# Pairing a minibinder with a strand of a sugar O-acetyltransferase

An exposed β-strand poses a double problem in recognition. Its backbone offers hydrogen bonds at fixed spacings, while its side chains present a mixture of oily and charged groups that a partner must accommodate in the same register. Here the strand belonged to a bacterial sugar O-acetyltransferase, and the partner was a 65-residue minibinder. All structures and binding outcomes were predicted by computation, and none was measured.

Target sequence: MRCRCLKDLTFFKKMLTGGIIRNDEMGEAWEVVFRTQRLSPVLNASTTIDKMRERLSEIIGTKIDTSTIVFVPFYTNFGKHIELGKNVFINHACTFLDLGGIAIQNDVQIGPKVNLITENHPVDPAKRKYLDLRSILIKRMPG

Starting binder: MKIIENILIKYKQFSMTISASIYDDLKPGESIEFEIQGAEVLAKKQEDGSIKYTLNDPDLKVKEE

Here is the predicted structure of the unmutated complex.
Amino acid sequence: MRCRCLKDLTFFKKMLTGGIIRNDEMGEAWEVVFRTQRLSPVLNASTTIDKMRERLSEIIGTKIDTSTIVFVPFYTNFGKHIELGKNVFINHACTFLDLGGIAIQNDVQIGPKVNLITENHPVDPAKRKYLDLRSILIKRMPG
Amino acid sequence: MKIIENILIKYKQFSMTISASIYDDLKPGESIEFEIQGAEVLAKKQEDGSIKYTLNDPDLKVKEE
């Protein structure tokens, strides 16, 4: 996907502020979703930690620190709104639905089958096609 | 003591299910903070292995399942 418009970059940042997003506002965000869908099978076929990091870095759009380990399968629908700190560990079969933004700070250890989901639909049936986005931040704090 | 497999965090219309395994490597006194758009759930590991939750927003709810 190529981003060719500052308005599109502004909308991606709007997604991170949270709240209701109508279907007609999604625009080029759908192209990112489909790009991630194409890259996901390649990631999940990886057999080395270096390949897992490299291929997930491509999905996320930033380089994951070499101290951070993510085991596959790993599932995400957007990718571009995932931030991973240093010395993070993510075990098998986690799902990050990151339209609204997910940040995992340094030294967080995430076990298997963890689902972090930043999207829902409004309760109002008339608005079921819309998305309700909320960002997630996880950080480890020493006692 | 119950066996806890999942943590359900609710904030307004939003709900998430998180595996309790996220706590497995915490030492007593250590914490994990979950933020949903600035609303904070602080999960602190106790000496007996249980988790104490502190919530900074009245619309937050946490349920261990």
């Amino acid at each position: 996907m190529r981003c060719r418009c500052l308005k599109d970059l502004t909308f991606f940042k709007k997604m991170l502020t949270g709240g209701i997003i109508r279907n007609d506002e999604m625009g080029e965000a759908w192209e990112v979703v489909f790009r991630t869908q194409r890259l996901s099978p390649v990631l999940n076929a990886s057999t080395t930690i270096d390949k897992m990091r490299e291929r997930l870095s491509e999905i996320i759009g930033t380089k994951i620190d070499t101290s951070t380990i993510v085991f596959v399968p790993f599932y995400t629908n957007f990718g571009k709104h995932i931030e991973l700190g240093k010395n993070v560990f993510i075990n098998h079969a986690c799902t990050f639905l990151d339209l609204g933004g997910i940040a995992i700070q340094n030294d967080v250890q995430i076990g298997p089958k963890v689902n972090l989901i930043t999207e829902n639909h409004p309760v109002d049936p008339a608005k079921r096609k819309y998305l309700d986005l909320r960002s997630i931040l996880i950080k480890r704090m020493p006692g | 003591m119950k066996i806890i497999e999942n943590i359900l965090i609710k904030y307004k219309q939003f709900s998430m299910t998180i595996s309790a395994s996220i706590y497995d490597d915490l030492k007593p006194g250590e914490s994990i903070e979950f933020e949903i758009q600035g609303a904070e759930v602080l999960a602190k590991k106790q000496e007996d292995g249980s988790i104490k939750y502190t919530l900074n927003d009245p619309d937050l709810k946490v349920k261990e399942e």

In the starting model, the binder's third strand ran antiparallel to the end of the target chain. Binder G29, S31, E33, E35 and Q37 made backbone hydrogen bonds to target G143, M141, K139, L137 and S135, respectively. The binder's second strand and helix lay against a neighbouring surface that included target I110, V114, L116 and I136.

Each mutant was made from the running best, initially the starting binder. All swaps were in the binder, and residues numbered above 100 always belong to the target.

## Y11K/S19L/S31V

The Y11K/S19L/S31V mutant gave a large predicted loss. Binder S19 had rested against target V114 and S31 had paired with the backbone of M141, while Y11 had no steady target contact. The mutant could not be placed reliably on the target. Crowding by the larger replacements for serine was one possible cause, and a fold disturbed by losing the tyrosine was another.

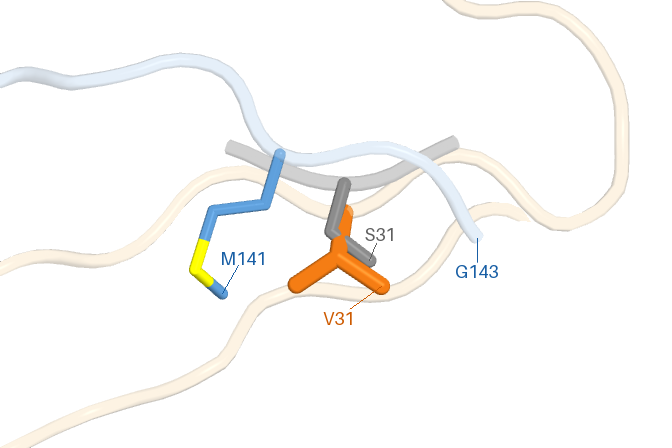
S31V beside target M141 and G143, with the old side chain in gray, the new one in orange and target residues in blue. Only one of the repeated predictions is pictured each time, with dashes for its possible hydrogen bonds; the discussion ignores those that don't recur across predictions.

## F14T/E35Y/Q37F

A predicted loss followed F14T/E35Y/Q37F, and the binding geometry became uncertain. Binder F14 had lain against target T118, N120 and R134, and E35 against L137. Q37 had hydrogen-bonded to target L16, T17 and S135. Threonine offers less surface than a phenyl ring, and phenylalanine lacks glutamine's hydrogen-bonding amide, so either change could have contributed.

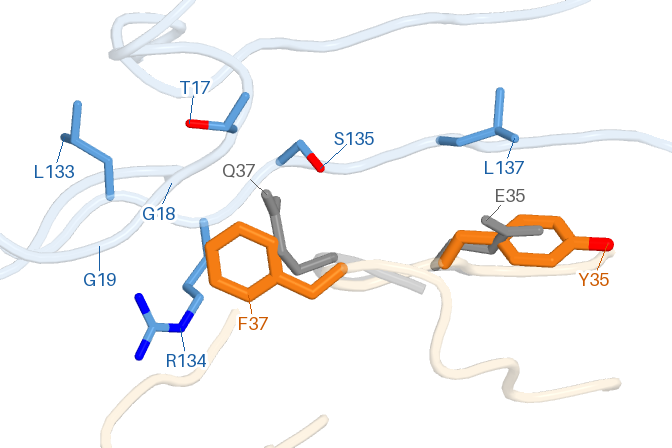
Q37F and E35Y with target T17, R134, S135 and L137.

## I22S/E30Y

I22S/E30Y produced a large predicted loss. Binder I22, in the helix, had made a hydrophobic contact with target I110, and E30 had formed a salt bridge with R140. No dependable complex emerged, plausibly because nonpolar surface and a complementary charge were removed together.

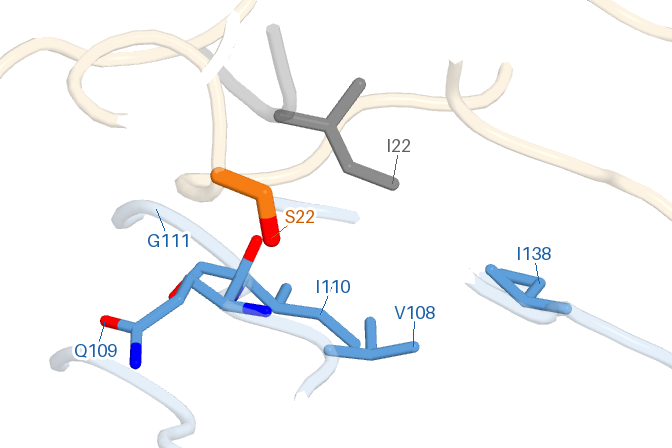
I22S near target V108, I110 and I138, with the mutant superimposed on the earlier design's pose.

## I18V/F34Q/E35L

For I18V/F34Q/E35L, the result was a predicted loss. The original residues had contacted target L116, I138 and L137, respectively, but their replacements could not be positioned with confidence. Shortening I18 and putting a polar amide in place of F34 may have thinned the cover over these aliphatic side chains.

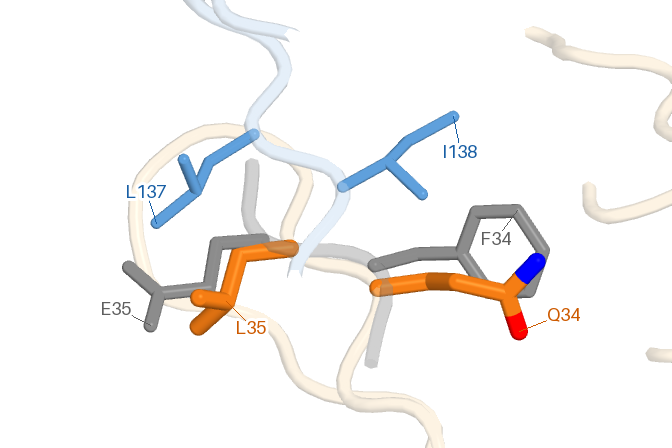
E35L and F34Q beside target L137 and I138.

## F14D/D25L/Q37N

The swaps F14D/D25L/Q37N led to a predicted loss and left the docking unresolved. They removed the ring beside target R134, neutralized the loop carboxylate that had paired with R140, and shortened the amide side chain near target T17 and S135. With several attachments altered at once, no single swap could be blamed.

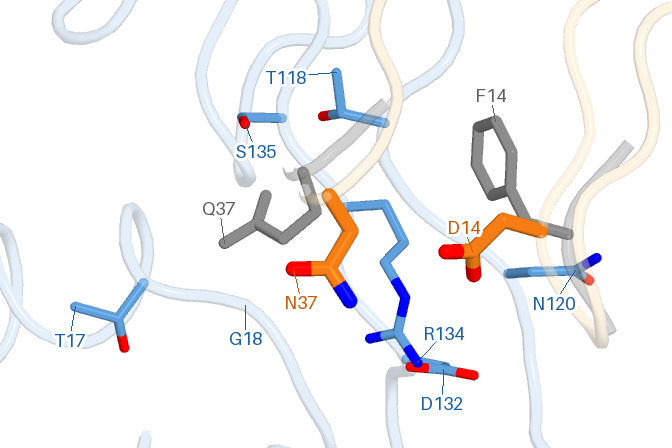
F14D and Q37N near target T17, N120, R134 and S135, with the mutant overlaid on the earlier design's pose.

## D25E/L42Y

D25E/L42Y brought a large predicted loss. Binder D25 had touched target Q109 and held R140 through a backbone hydrogen bond and a salt bridge, whereas L42 had only grazed M141. The mutant had no trustworthy placement despite keeping the negative charge. Perhaps the loop needed aspartate's shorter reach, or perhaps tyrosine fitted poorly on the fourth strand.

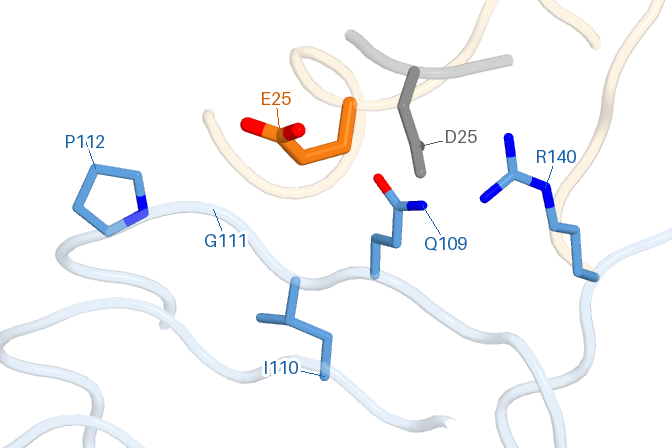
D25E with target Q109, G111 and R140.

## L26I/F34L

With L26I/F34L came a predicted loss. Binder L26 had brushed target R140, and F34 had leaned on I138. Both positions stayed hydrophobic, yet the bound arrangement became uncertain. Alongside the earlier mutant containing F34Q, this suggested a preference for the ring's size or shape, although neither mutant isolated that position.

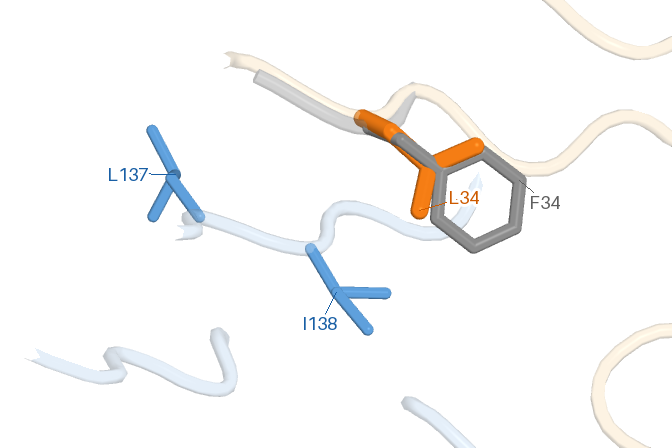
F34L next to target L137 and I138.

## L8Q/E33K

L8Q/E33K gave a predicted gain and became the running best. Binder position 8 had no steady target contact before or after. K33 kept the backbone bond to target K139 and the contact with M141, and it also lay against K139. Lysines can touch through their hydrocarbon stems while holding their charges apart, which may have helped here.

Elsewhere, binder M16 replaced I18 against target L116, L26 settled onto R140, and D25 lost its packing against Q109. The gain could not be assigned to one swap.

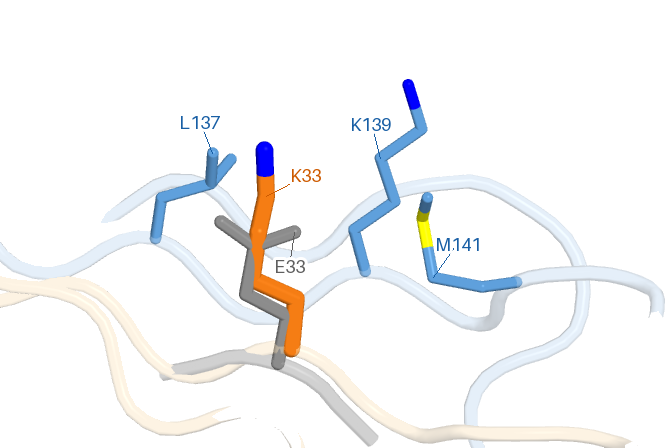
E33K alongside target L137, K139 and M141.

## F14L/I32F

A large predicted loss accompanied F14L/I32F. In the running best, binder F14 occupied a broad patch formed by target T118 to N120 and D132 to R134, and I32 rested on R140. The mutant yielded no reliable complex. Leucine may have covered the patch poorly, or the new ring may have crowded the arginine.

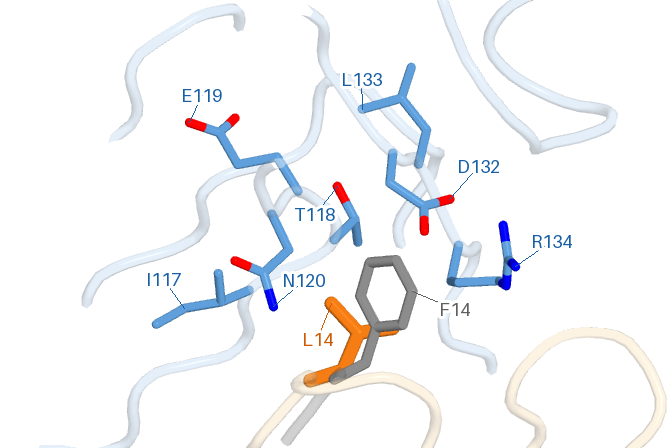
F14L among target T118, E119, N120, D132, L133 and R134.

## Q13K/S15P

Q13K/S15P produced a predicted gain, and both swaps were carried forward. Binder Q13 had hydrogen-bonded to target N120 and D132, whereas K13 had no persistent contact in this model. Position 15 exchanged a glancing contact with I117 for one with N120, and binder I18 returned to L116. These contacts did not readily explain the gain. Proline restricts backbone rotation and may have favoured a useful local shape.

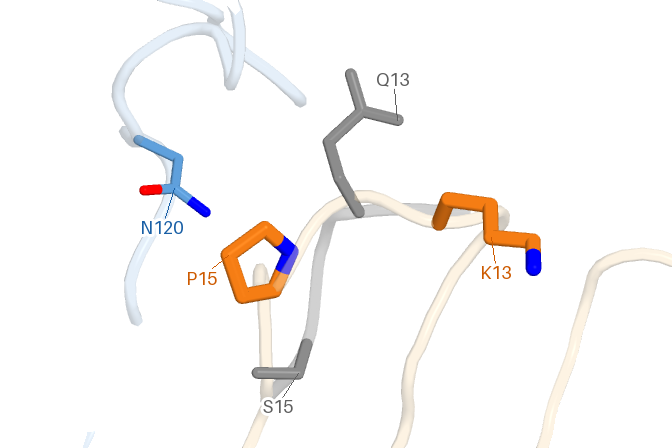
Q13K and S15P near target N120, with the previous binder superimposed on the new pose.

## M16V/K33E

The M16V/K33E mutant showed a predicted loss. Binder M16 by then lacked a steady target contact, and V16 gained one with I136. E33 kept the backbone bond and packing with K139, added a salt bridge to it and contacted M141, although binder S31 lost its packing against M141.

The added contacts thus failed to anticipate the result. One possible reason is that a surface salt bridge often returns little once its charges have shed water, but the valine could equally have been responsible.

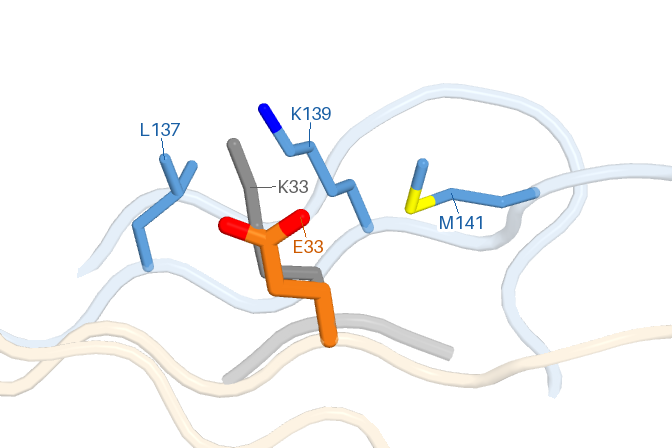
K33E beside target L137, K139 and M141.

## P15L/I18K

P15L/I18K resulted in a large predicted loss, with no well-defined binding mode. Binder P15 had only skimmed target N120, while I18 had sat against L116. Placing a charge beside that leucine was a plausible cost, as was releasing the proline's backbone restraint.

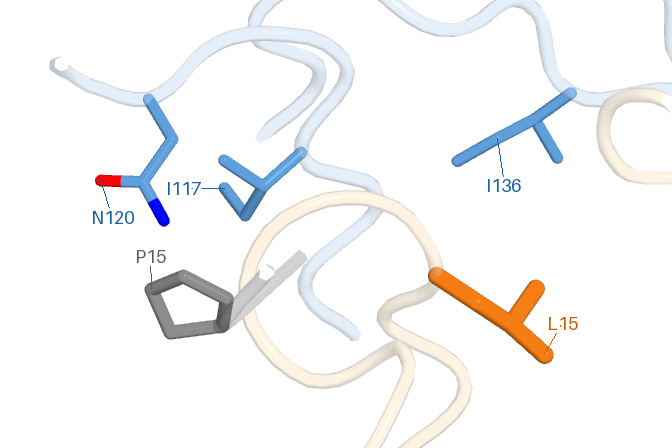
P15L near target I117, N120 and I136, with the mutant laid over the earlier design's pose.

## I32R/L42F

For I32R/L42F, the predicted loss was large. Binder I32 had supported target R140, and L42 had lain at the fringe of M141. The new contacts could not be established. An arginine at position 32 may have repelled R140 or competed for its acidic partners, and an aromatic residue at position 42 again coincided with a loss.

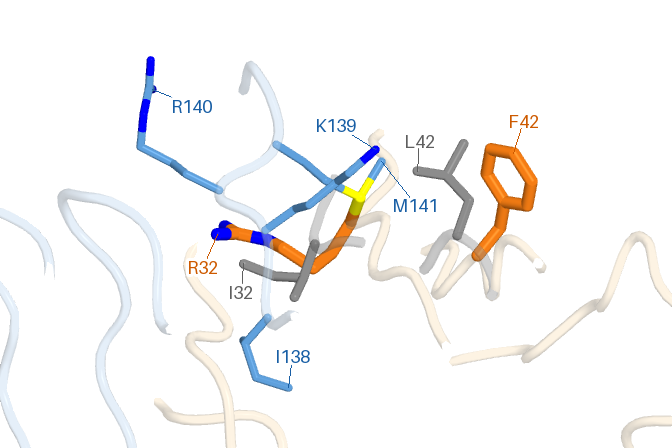
I32R and L42F with target I138, K139, R140 and M141.

## I36K/Q37N

I36K/Q37N gave a large predicted loss and no convincing placement. Binder I36 had made only marginal contact with target R134 and S135, whereas Q37 had lain against R134 and hydrogen-bonded to target T17 and S135. Asparagine, one methylene shorter, may have fallen short of these partners. Lysine may also have upset hydrophobic packing within the binder.

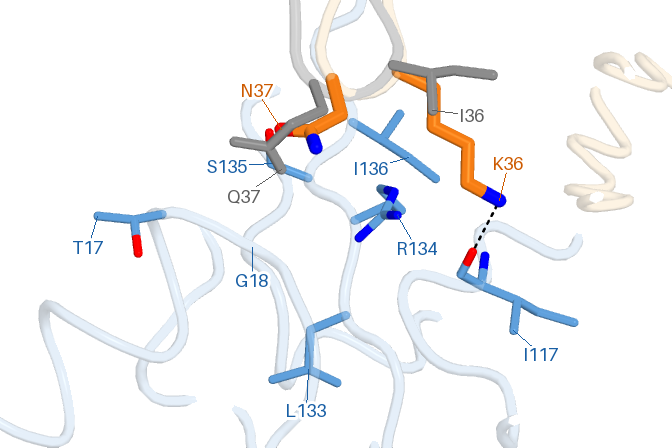
Q37N and I36K near target T17, R134, S135 and I136.

## M16L/N56D/E65I

A large predicted gain followed M16L/N56D/E65I, which became the running best. Binder L16 rested on target I136, where methionine had held no steady contact. Binder I22 gained a contact with V108, and I18 left L116. Positions 56 and 65 had no lasting target contact in either form.

Leucine against isoleucine was an attractive explanation, but V16 had also reached I136 in a losing mutant. Leucine's shape may have fitted better, or the accompanying swaps may have made the difference.

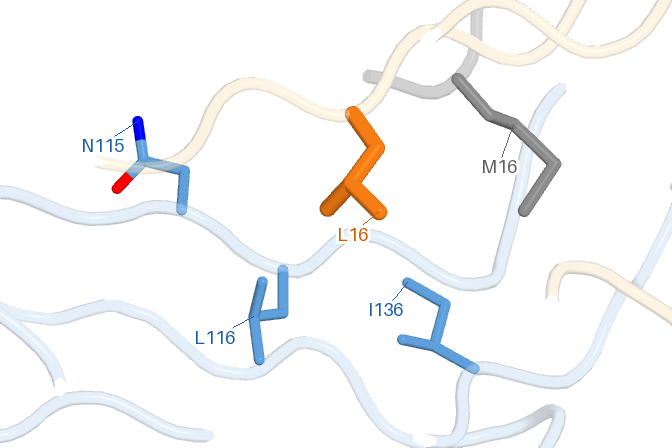
M16L with target N115, L116 and I136, with the previous binder overlaid on the new pose.

## F14L/S21Y/F34M

F14L/S21Y/F34M led to a large predicted loss. Binder F14 had contacted target E119, N120, D132 and R134, but L14 merely brushed N120 and R134. Neighbouring K13, which by then had a backbone hydrogen bond to N120 and a salt bridge with D132, lost both. Y21 gained packing against G111 and P112, and M34 retained the contact with I138. The lost contacts clustered around position 14, suggesting that its ring had helped seat this end of the interface.

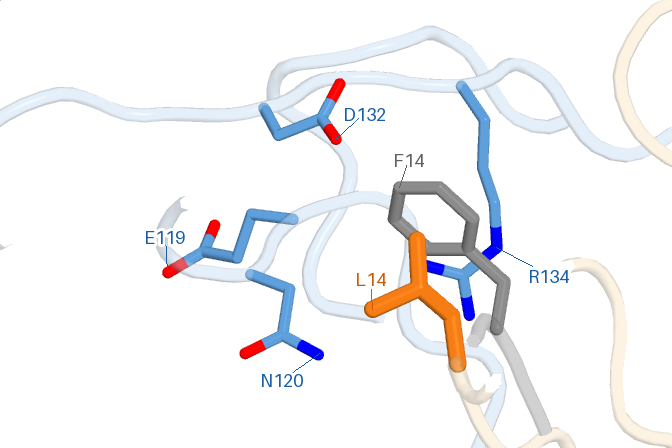
F14L beside target E119, N120, D132 and R134.

## T17Y/E35F/I36Y

The outcome of T17Y/E35F/I36Y was a large predicted loss. Binder T17 had lightly touched target V114 and N115, I36 had grazed R134 and S135, and E35 had paired with L137. The mutant's position on the target was uncertain. The added aromatic bulk may have kept the strands from closing together.

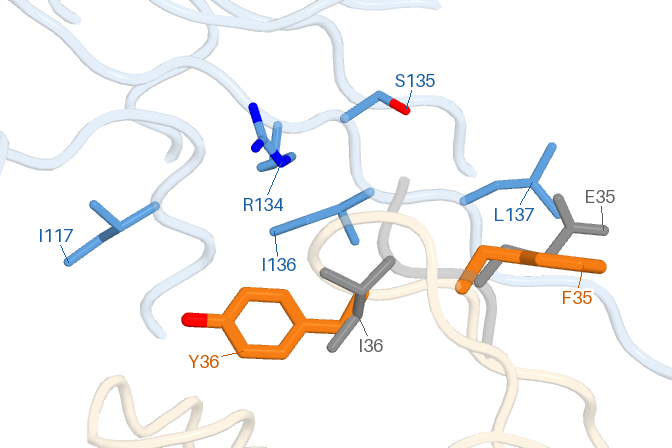
E35F and I36Y with target I117, R134, S135 and L137.

## P15V/S19A/I22M

P15V/S19A/I22M showed a large predicted loss. Binder V15 grazed target I117, A19 settled against G111, and M22 contacted I110 and V114 where isoleucine had met V108. The second strand gained further contacts, including a backbone bond from binder T17 to target N115. On the third strand, however, E30 lost its packing with P142 and I32 with R140. Closer engagement of one strand may have come at the other's expense, although the contacts alone did not explain the size of the loss.

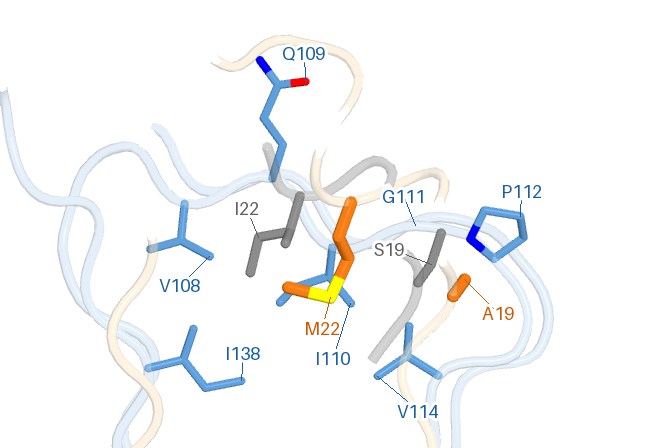
I22M and S19A among target V108, I110, G111 and V114.

## The resulting binder and the site's preferences

The best design overall carried L8Q/Q13K/S15P/M16L/E33K/N56D/E65I. It showed a large predicted gain over the start, and its interface was modelled with confidence.

Final binder: MKIIENIQIKYKKFPLTISASIYDDLKPGESIKFEIQGAEVLAKKQEDGSIKYTLDDPDLKVKEI

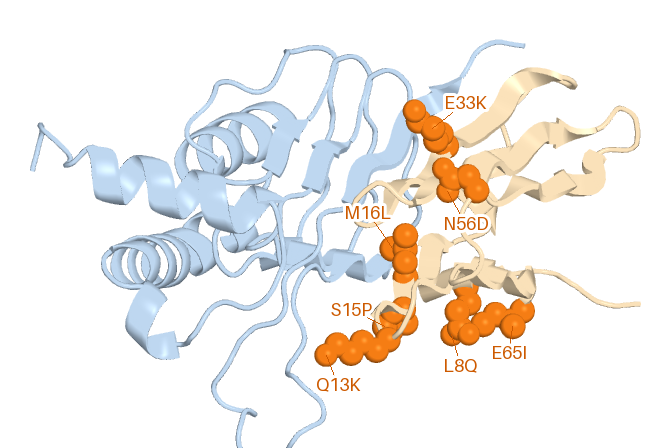
The whole final complex, with the target in pale blue, the binder in pale orange and side chains that differ from the start as orange spheres.

Because every mutant combined swaps, the preferences at individual positions remain inferences. The predictions favoured a binder strand whose positions 31, 33, 35 and 37 paired with the backbone of target M141, K139, L137 and S135. Lysine suited position 33, and glutamine at 37 had the reach to bond to target T17 as well. Target R140 was best served by acidic D25 and E30, with aliphatic L26 and I32 lying against it.

Around that strand, the models favoured phenylalanine at 14, against target N120, D132 and R134, and at 34, against I138. They also favoured aliphatic side chains at 16, 18 and 22, facing I136, V114 and V108. Lysine at 13, which ultimately paired with D132, and proline at 15 flanked the F14 ring.

The changes to avoid, according to these predictions, were replacing either phenylalanine with a nonaromatic residue, shortening Q37, placing positive charges at 18, 32 or 36, and adding aromatic bulk along the third strand or at 42. Extra contacts did not by themselves ensure a predicted gain.